The target is Q9LMT1 (UniProt), a protein of the PP2C phosphatase family. The site a nanobody is designed against combines a strand and loops bearing basic and hydrophobic side chains with the start of a nearby helix.

Target sequence: MLEKESDLTAMEKPNNKHAADSFSSEDLVSPVKKAKKSEEVSGGGEAVAAVGNREAEEDKPSFVSEEKKEFLVEADVAEDKGARHTMEDVWVVLPDASLDFPGTLRCAHFAIYDGHGGRLAAEFAKKHLHLNVLSAGLPRELLDVKVAKKAILEGFRKTDELLLQKSVSGGWQDGATAVCVWILDQKVFVANIGDAKAVLARSSTTNELGNHTEAGNPLKAIVLTREHKAIYPQERSRIQKSGGVISSNGRLQGRLEVSRAFGDRHFKKFGVSATPDIHAFELTERENFMILGCDGLWEVFGPSDAVGFVQKLLKEGLHVSTVSRRLVKEAVKERRCKDNCTAIVIVFKRV

Starting nanobody: QVQLVESGGGLVQAGGSLRLSCAASGSIESSYAMGWYRQAPGKQRELVAAIYSKGSTRYADSVKGRFTISRGNAKNTVYLQMNSLSVEDTAVYYCAAEVDTEDEENGDWYTMWYWGQGTQVTVSS

Co-folded model of the target and the binder:
Amino acid sequence: MLEKESDLTAMEKPNNKHAADSFSSEDLVSPVKKAKKSEEVSGGGEAVAAVGNREAEEDKPSFVSEEKKEFLVEADVAEDKGARHTMEDVWVVLPDASLDFPGTLRCAHFAIYDGHGGRLAAEFAKKHLHLNVLSAGLPRELLDVKVAKKAILEGFRKTDELLLQKSVSGGWQDGATAVCVWILDQKVFVANIGDAKAVLARSSTTNELGNHTEAGNPLKAIVLTREHKAIYPQERSRIQKSGGVISSNGRLQGRLEVSRAFGDRHFKKFGVSATPDIHAFELTERENFMILGCDGLWEVFGPSDAVGFVQKLLKEGLHVSTVSRRLVKEAVKERRCKDNCTAIVIVFKRV
Amino acid sequence: QVQLVESGGGLVQAGGSLRLSCAASGSIESSYAMGWYRQAPGKQRELVAAIYSKGSTRYADSVKGRFTISRGNAKNTVYLQMNSLSVEDTAVYYCAAEVDTEDEENGDWYTMWYWGQGTQVTVSS
């Protein structure tokens, strides 16, 4: 039985209509190319007996076959400046994200940081967030969802604390939004601040689709993230209680559209938060892939449109690296996305 | 539930113009996309124009430069201005919107396209 009740019921739809602009401010155009894609660890898929935490009904013993299946995780990223002169998107793709924290639980990590006012905050988050999450106690041996969420929360808090210190000493005005994924064994954690988005492609169970079989059916798009804009009720309330003013153009103090971000040091006293929303769900046969995207991708793709695009390419047998490149190419070249565009495609394959 | 109602169709001579409108009701305050599709007799439904939540637009090649999609001041309204019409533009035009939908059975949220009933556009030569 799929355990999808409370962890997924917190999924609230975003109410976002405003473009998130990358503020061009900066020079470091020559990135370290080797950081754009770690390495593909092929052939490694060790079989881990995947009796998940899914607590099915208990009516009959084992005939249910509800045990979790072993999954291989394949992922890749693509990026494009679009029509901008600078690239302020930064990404992480770590199918094995253990680093110096070994353990028996699979650990994978993926993230997009969408910088604004420069690239410095996004690069800081790329360098520090995952390490801070691991150091805060992300489970490596025995999965505990509460412990994992606490580690993610503390990782975000610590990363922002350190970034703000660096911003004071360095005179940085930069900020960055984030959409992050951790996969621990069979459990996926999605954390976000700002307006980047994560979308899950999931099979329909039965037939609200009537005549379709599972093999031929379009996948459903589930938006896993809620956007954080100053004009949204929950975010506005926090900002106003902190003394912030939301201008008629929907921006905090007339300048900042997002209500949560790393950095943005002058706005933190007005209620800009680096506290993420965190959602968790269990991988089953139904979850086919995820798409993480910066705001530029979602300017020209609706969620089900993007899921359909990716599904078609995967059914044609294309590798995830080609799929991610085609998705970004479609957004930029055919759909004329003007902003930086970055997408990560994460594919779940049963073994 | 979301309901979409098209208007503005009709008969027009080649070279003429029409403006289609679509009024949406229900919980459509934040759609991911809205747009216009068309279906000529015997053909598959095809995208004509789309407008995304942040205002970016997309057009089919066959209508680029002649058609313009826009949102109205009433945020649940979308328009299609159609200029320089030709007989090949004859079709039923459908408004569509992509919004979050709750699965009442299990409480999952997924996105879904809602469609209007369509409005006929006929271009005479």

Numbering runs sequentially along each chain, without an antibody scheme. All structures and binding effects here are computed, and none has been measured.

At the start, the binder's CDR1 and CDR2 loops reach target residues 299–303, while CDR3 stretches from target Ser304 to Ala221 and Arg202. Each step mutates the parent, the best binder so far.

Problem: Binder Asp100, in CDR3, only grazes target Val223. What does Asp100→Gln do?

Solution: Computed binding goes down, and the parent stays. No reliable pose emerges, so contacts cannot explain the loss.

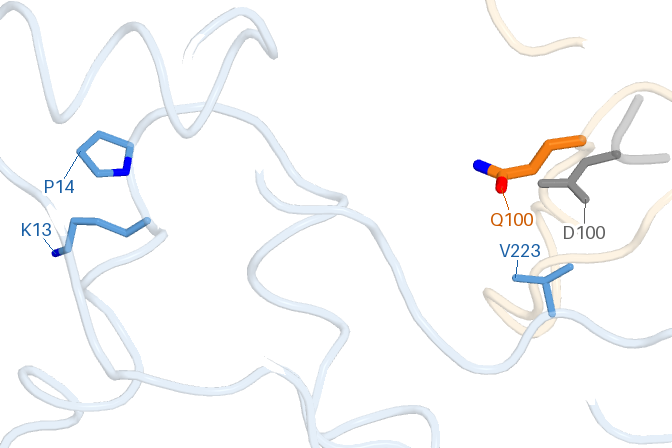
Asp100→Gln with target Lys13, Pro14 and Val223, showing the old side chain in gray, the new in orange and target residues in blue. Each close-up shows one of several predicted models, with close polar atoms joined by dashes; a bond that most other predictions lack is treated as absent in the text.

Problem: Binder Glu29, in CDR1, has no steady partner on the target. How does Glu29→Trp fare?

Solution: Down goes computed binding, and the mutation is dropped. The complex is too uncertain to show what the large ring does.

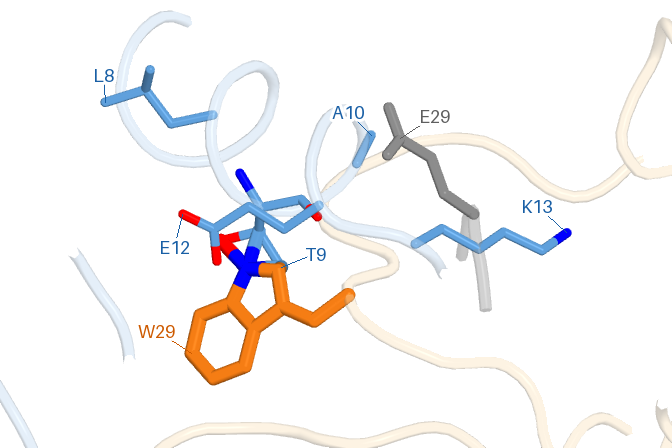
Glu29→Trp with target Leu8, Glu12 and Lys13, the old binder overlaid on the new pose.

Problem: Asp100→Glu keeps the charge and lengthens the side chain that grazes target Val223. What follows?

Solution: Computed binding goes up, and Glu100 enters the parent. It forms a salt bridge with target Arg226, while the pose shifts and binder Lys54 leaves target Glu299. The extra methylene probably brings the carboxylate within reach of the arginine.

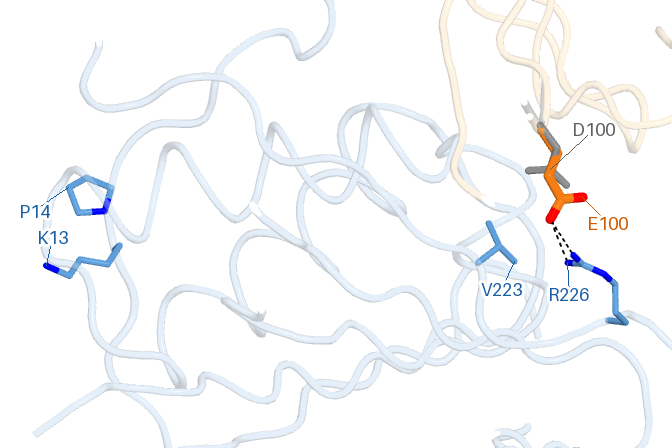
Asp100→Glu with target Lys13, Pro14, Val223 and Arg226.

Problem: In CDR3, Glu100 pairs with target Arg226 and Asn106 makes no lasting contact. What comes of Glu100→Trp with Asn106→Ser?

Solution: Computed binding holds about level, so the parent remains. Trp100 lies against target Lys13 and Val223, and Ser106 brushes target Arg202. In the shifted pose, binder Tyr32 trades target Val223 for Gly302 and a hydrogen bond to the Trp298 backbone. These new contacts may offset the lost salt bridge.

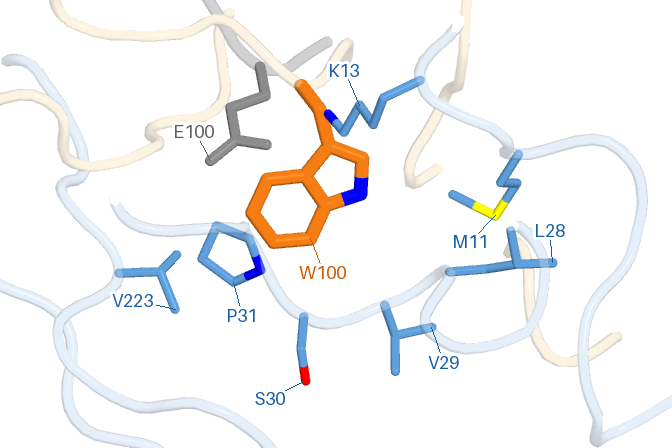
Glu100→Trp with target Met11, Lys13 and Val223, the old binder overlaid on the new pose.

Problem: Glu100→Gln neutralizes the partner of target Arg226, while Asn106→Ser again replaces an unengaged residue. Where does this pair land?

Solution: Computed binding goes down slightly, and neither mutation is kept. Neither new residue holds a contact, though binder Ser56 gains a hydrogen bond to target Glu299. Glutamine presumably offers neither glutamate's charge nor tryptophan's packing surface.

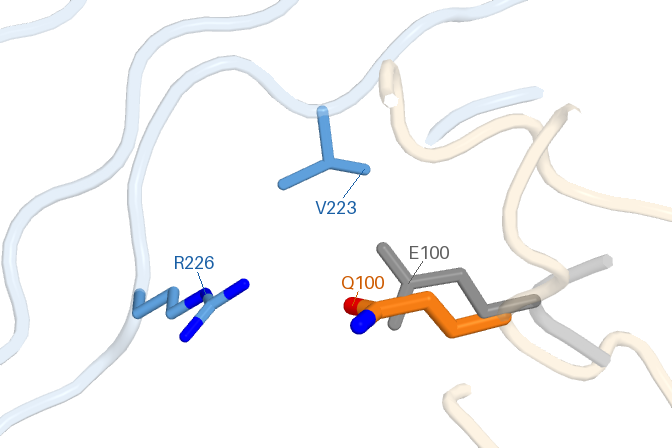
Glu100→Gln with target Val223 and Arg226.

Problem: Neither Asn106 nor Met112, both in CDR3, touches the target consistently. What do Asn106→Thr and Met112→Glu do together?

Solution: Computed binding goes up, and both carry forward. The new residues still lack steady contacts, but the pose adjusts so that binder Asp108 meets target Ile222 and binder Trp109 meets target Arg226. An indirect effect on the loop's shape is plausible, with neither mutation separately creditable.

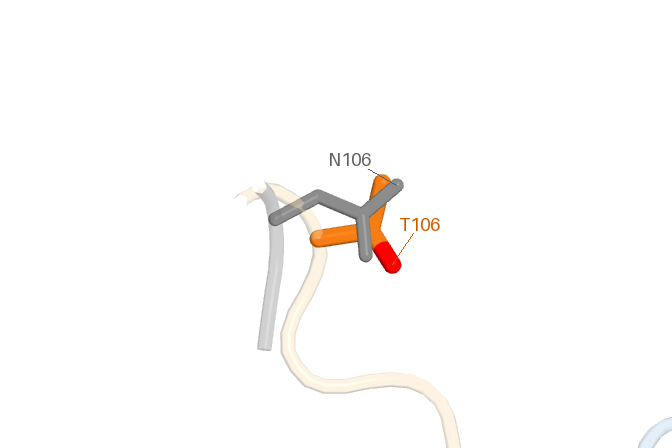
Asn106→Thr, the old binder overlaid on the new pose, with no target residue near enough to draw.

Problem: Binder Glu98, in CDR3, rests on target Gly302 and Ser304, hydrogen-bonding to that serine's backbone and side chain. What is the effect of Glu98→Gln?

Solution: Computed binding goes down sharply, leaving the parent unchanged. No dependable pose is found. Ser304 lies near a helix's amino end, where exposed backbone NH groups generally favor a carboxylate, so the charge may matter.

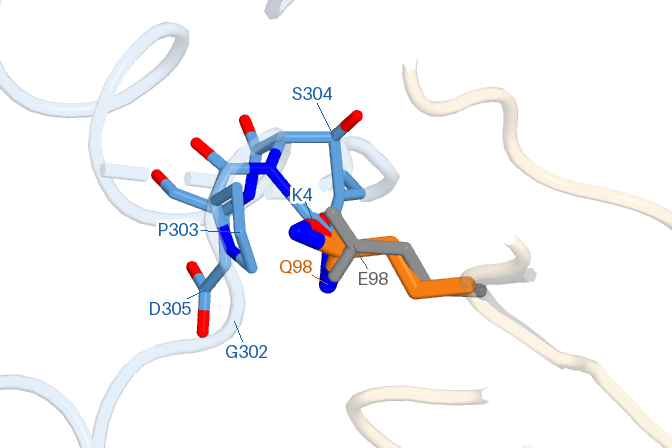
Glu98→Gln with target Gly302, Pro303, Ser304 and Asp305.

Problem: Binder Arg58, in CDR2, forms a salt bridge with target Asp305 and leans on the like-charged Arg335. Binder Trp113, in CDR3, now just brushes target Ser304. What about Arg58→Glu with Trp113→His?

Solution: The pair sends computed binding far down and is discarded. Placing an acid near Asp305 could be costly, but the pose is unreliable and the two effects cannot be separated.

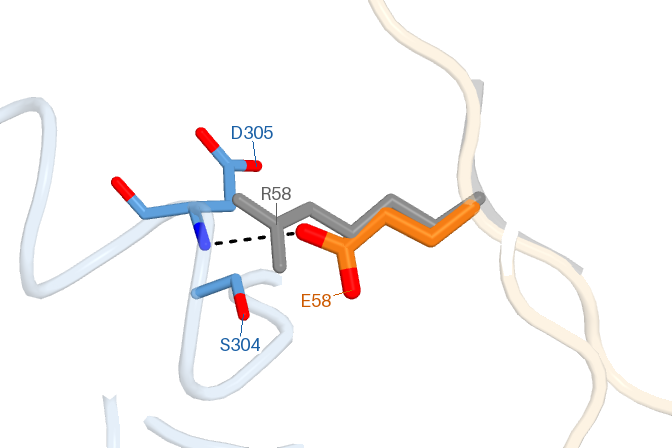
Arg58→Glu with target Ser304 and Asp305, the old binder overlaid on the new pose.

Problem: Binder Tyr110, in CDR3, sits against target Ile222. What happens with Tyr110→Asp?

Solution: Computed binding goes down steeply, and Tyr110 stays. The variant cannot be placed with confidence, but a small charged group is probably a poor substitute for a ring beside isoleucine.

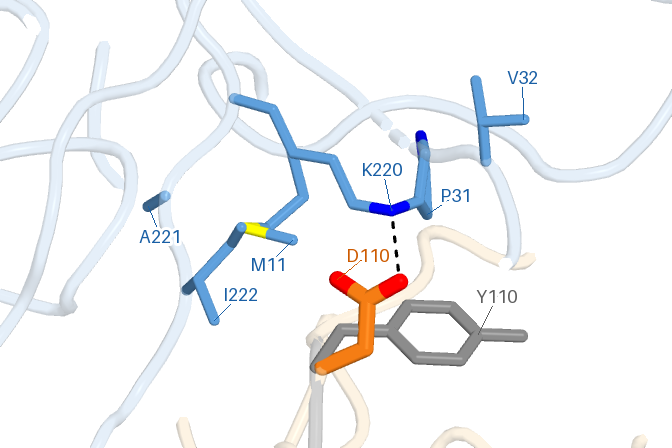
Tyr110→Asp with target Lys220, Ala221 and Ile222, the old binder overlaid on the new pose.

Problem: Binder Tyr32, in CDR1, lies across target Val223 and Pro303. How does Tyr32→Val compare?

Solution: Computed binding goes down by a wide margin, so the parent keeps its tyrosine. With no trustworthy pose, we can only suspect that valine, though hydrophobic, is too short to cover the same surface.

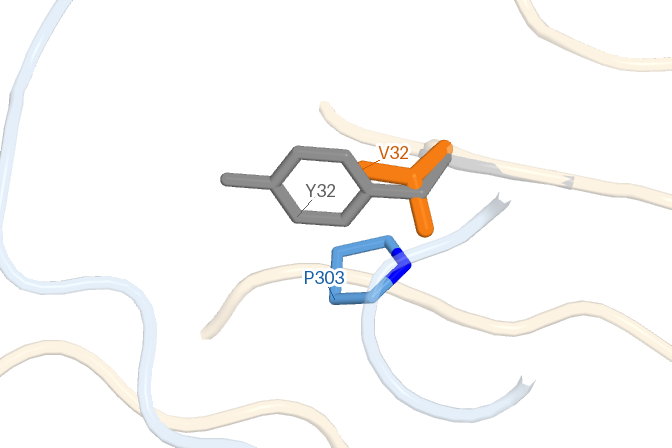
Tyr32→Val with target Pro303, the old binder overlaid on the new pose.

Problem: In CDR3, Asp108 makes a salt bridge with target Arg202 and touches Ile222, while binder Trp113 skims target Ser304. What do Asp108→Phe and Trp113→Tyr bring?

Solution: Computed binding goes up greatly, and both join the parent. Phe108 nestles against target Ile222, Leu224 and His279, and Tyr113 settles on target Ser304. As the pose moves, binder Asp103 pairs with target Lys220 and binder Glu105 with target Arg202, while binder Arg58 loses target Asp305. The phenyl ring likely suits this largely hydrophobic patch while nearby acids take over the charge pairing, although neither mutation is tested alone.

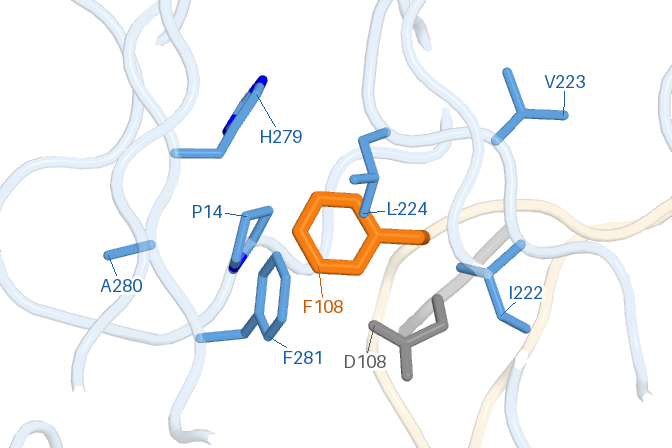
Asp108→Phe with target Ile222, Leu224, His279 and Phe281.

Problem: Binder Arg58 now pairs with target Glu330, still beside Arg335, and binder Glu98 holds target Gly302 and Ser304. What results from Arg58→Glu plus Glu98→Gln?

Solution: Computed binding goes far down, and the parent stands. No convincing pose is available to apportion the loss, though both mutations alter charged groups that made polar contacts.

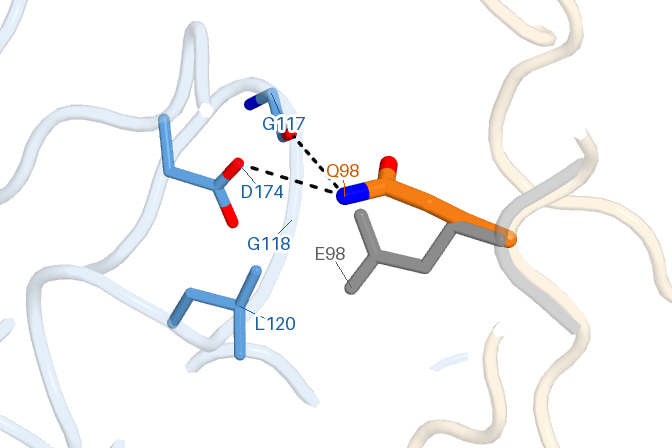
Glu98→Gln with target Gly117, Gly118, Leu120 and Asp174, the old binder overlaid on the new pose.

Problem: What does Glu98→Gln do alone in this parent, where the glutamate touches target Gly302 and hydrogen-bonds to Ser304?

Solution: Again computed binding goes down heavily, and Glu98 is retained. Yet Gln98 keeps the same contacts, and the shifted pose even links binder Lys54 to target Asp295 and binder Ser56 to target Glu299. The contacts do not explain the loss, but a preference for negative charge at the helix end would fit every Gln98 variant.

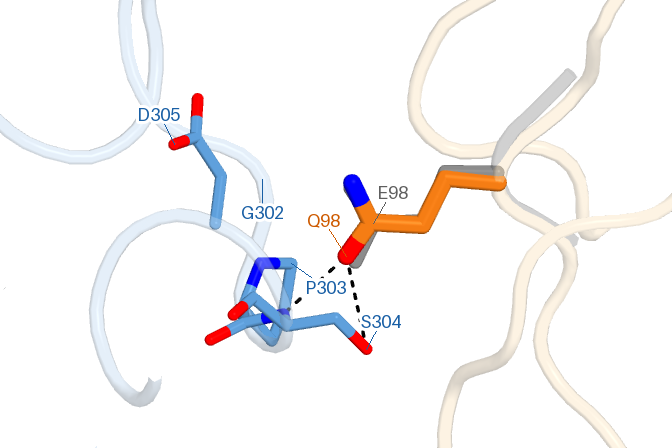
Glu98→Gln with target Gly302, Pro303, Ser304 and Asp305.

Problem: Binder Arg58 engages target Glu330 and Arg335, and binder Tyr110 covers target Lys220 and Ile222. How do Arg58→Tyr and Tyr110→Val fare?

Solution: Together they bring computed binding down, and neither is adopted. Tyr58 rests against target Glu334 and Arg335, while Val110 reaches only target Lys220. The pose shifts, adding contacts near the target's amino terminus but parting binder Tyr52 from target Phe301. The missing salt bridge, the lost aromatic packing or both may be responsible.

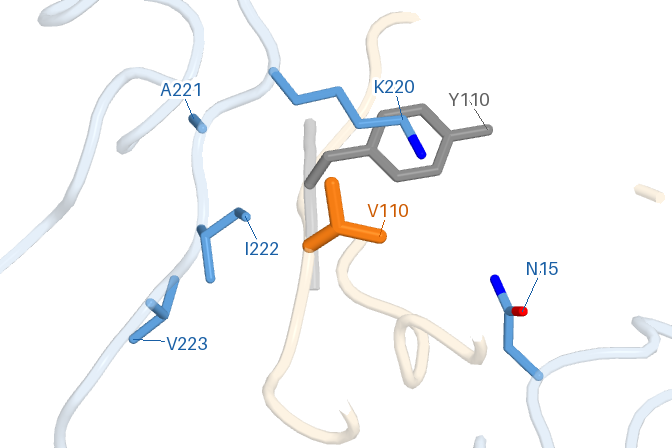
Tyr110→Val with target Lys220, Ala221, Ile222 and Val223.

The best design carries Asp100→Glu, Asn106→Thr, Asp108→Phe, Met112→Glu and Trp113→Tyr. Its computed binding is far above the start's, and its interface is predicted with confidence.

Final nanobody: QVQLVESGGGLVQAGGSLRLSCAASGSIESSYAMGWYRQAPGKQRELVAAIYSKGSTRYADSVKGRFTISRGNAKNTVYLQMNSLSVEDTAVYYCAAEVETEDEETGFWYTEYYWGQGTQVTVSS

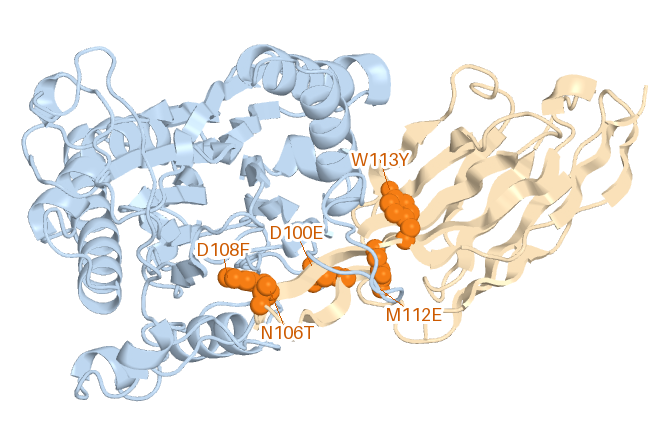
The whole final complex, with the target pale blue, the binder pale orange and side chains that differ from the start as orange spheres.

What, then, does this target want? The predictions favor glutamate at binder position 98, facing target Ser304, and at position 100, reaching target Arg226, though tryptophan at 100 does about as well alongside Ser106. They favor aromatic rings at binder position 32 against target Pro303, at 110 against target Lys220 and Ile222, and, together with Tyr113, at 108 against target Ile222, Leu224 and His279. Binder Thr106 and Glu112 are favored as a pair despite lacking steady contacts.

In the model, binder Tyr52 also covers target residues 299–301, binder Trp109 and Thr111 make backbone hydrogen bonds to the target strand, and binder Asp103 and Glu105 meet its basic surroundings, though none of these is varied. The predictions argue against neutralizing Glu98, shrinking Tyr32 or Tyr110, and placing glutamine at 100 or tryptophan at 29. They also lean toward keeping Arg58, whose replacements appear only alongside other mutations.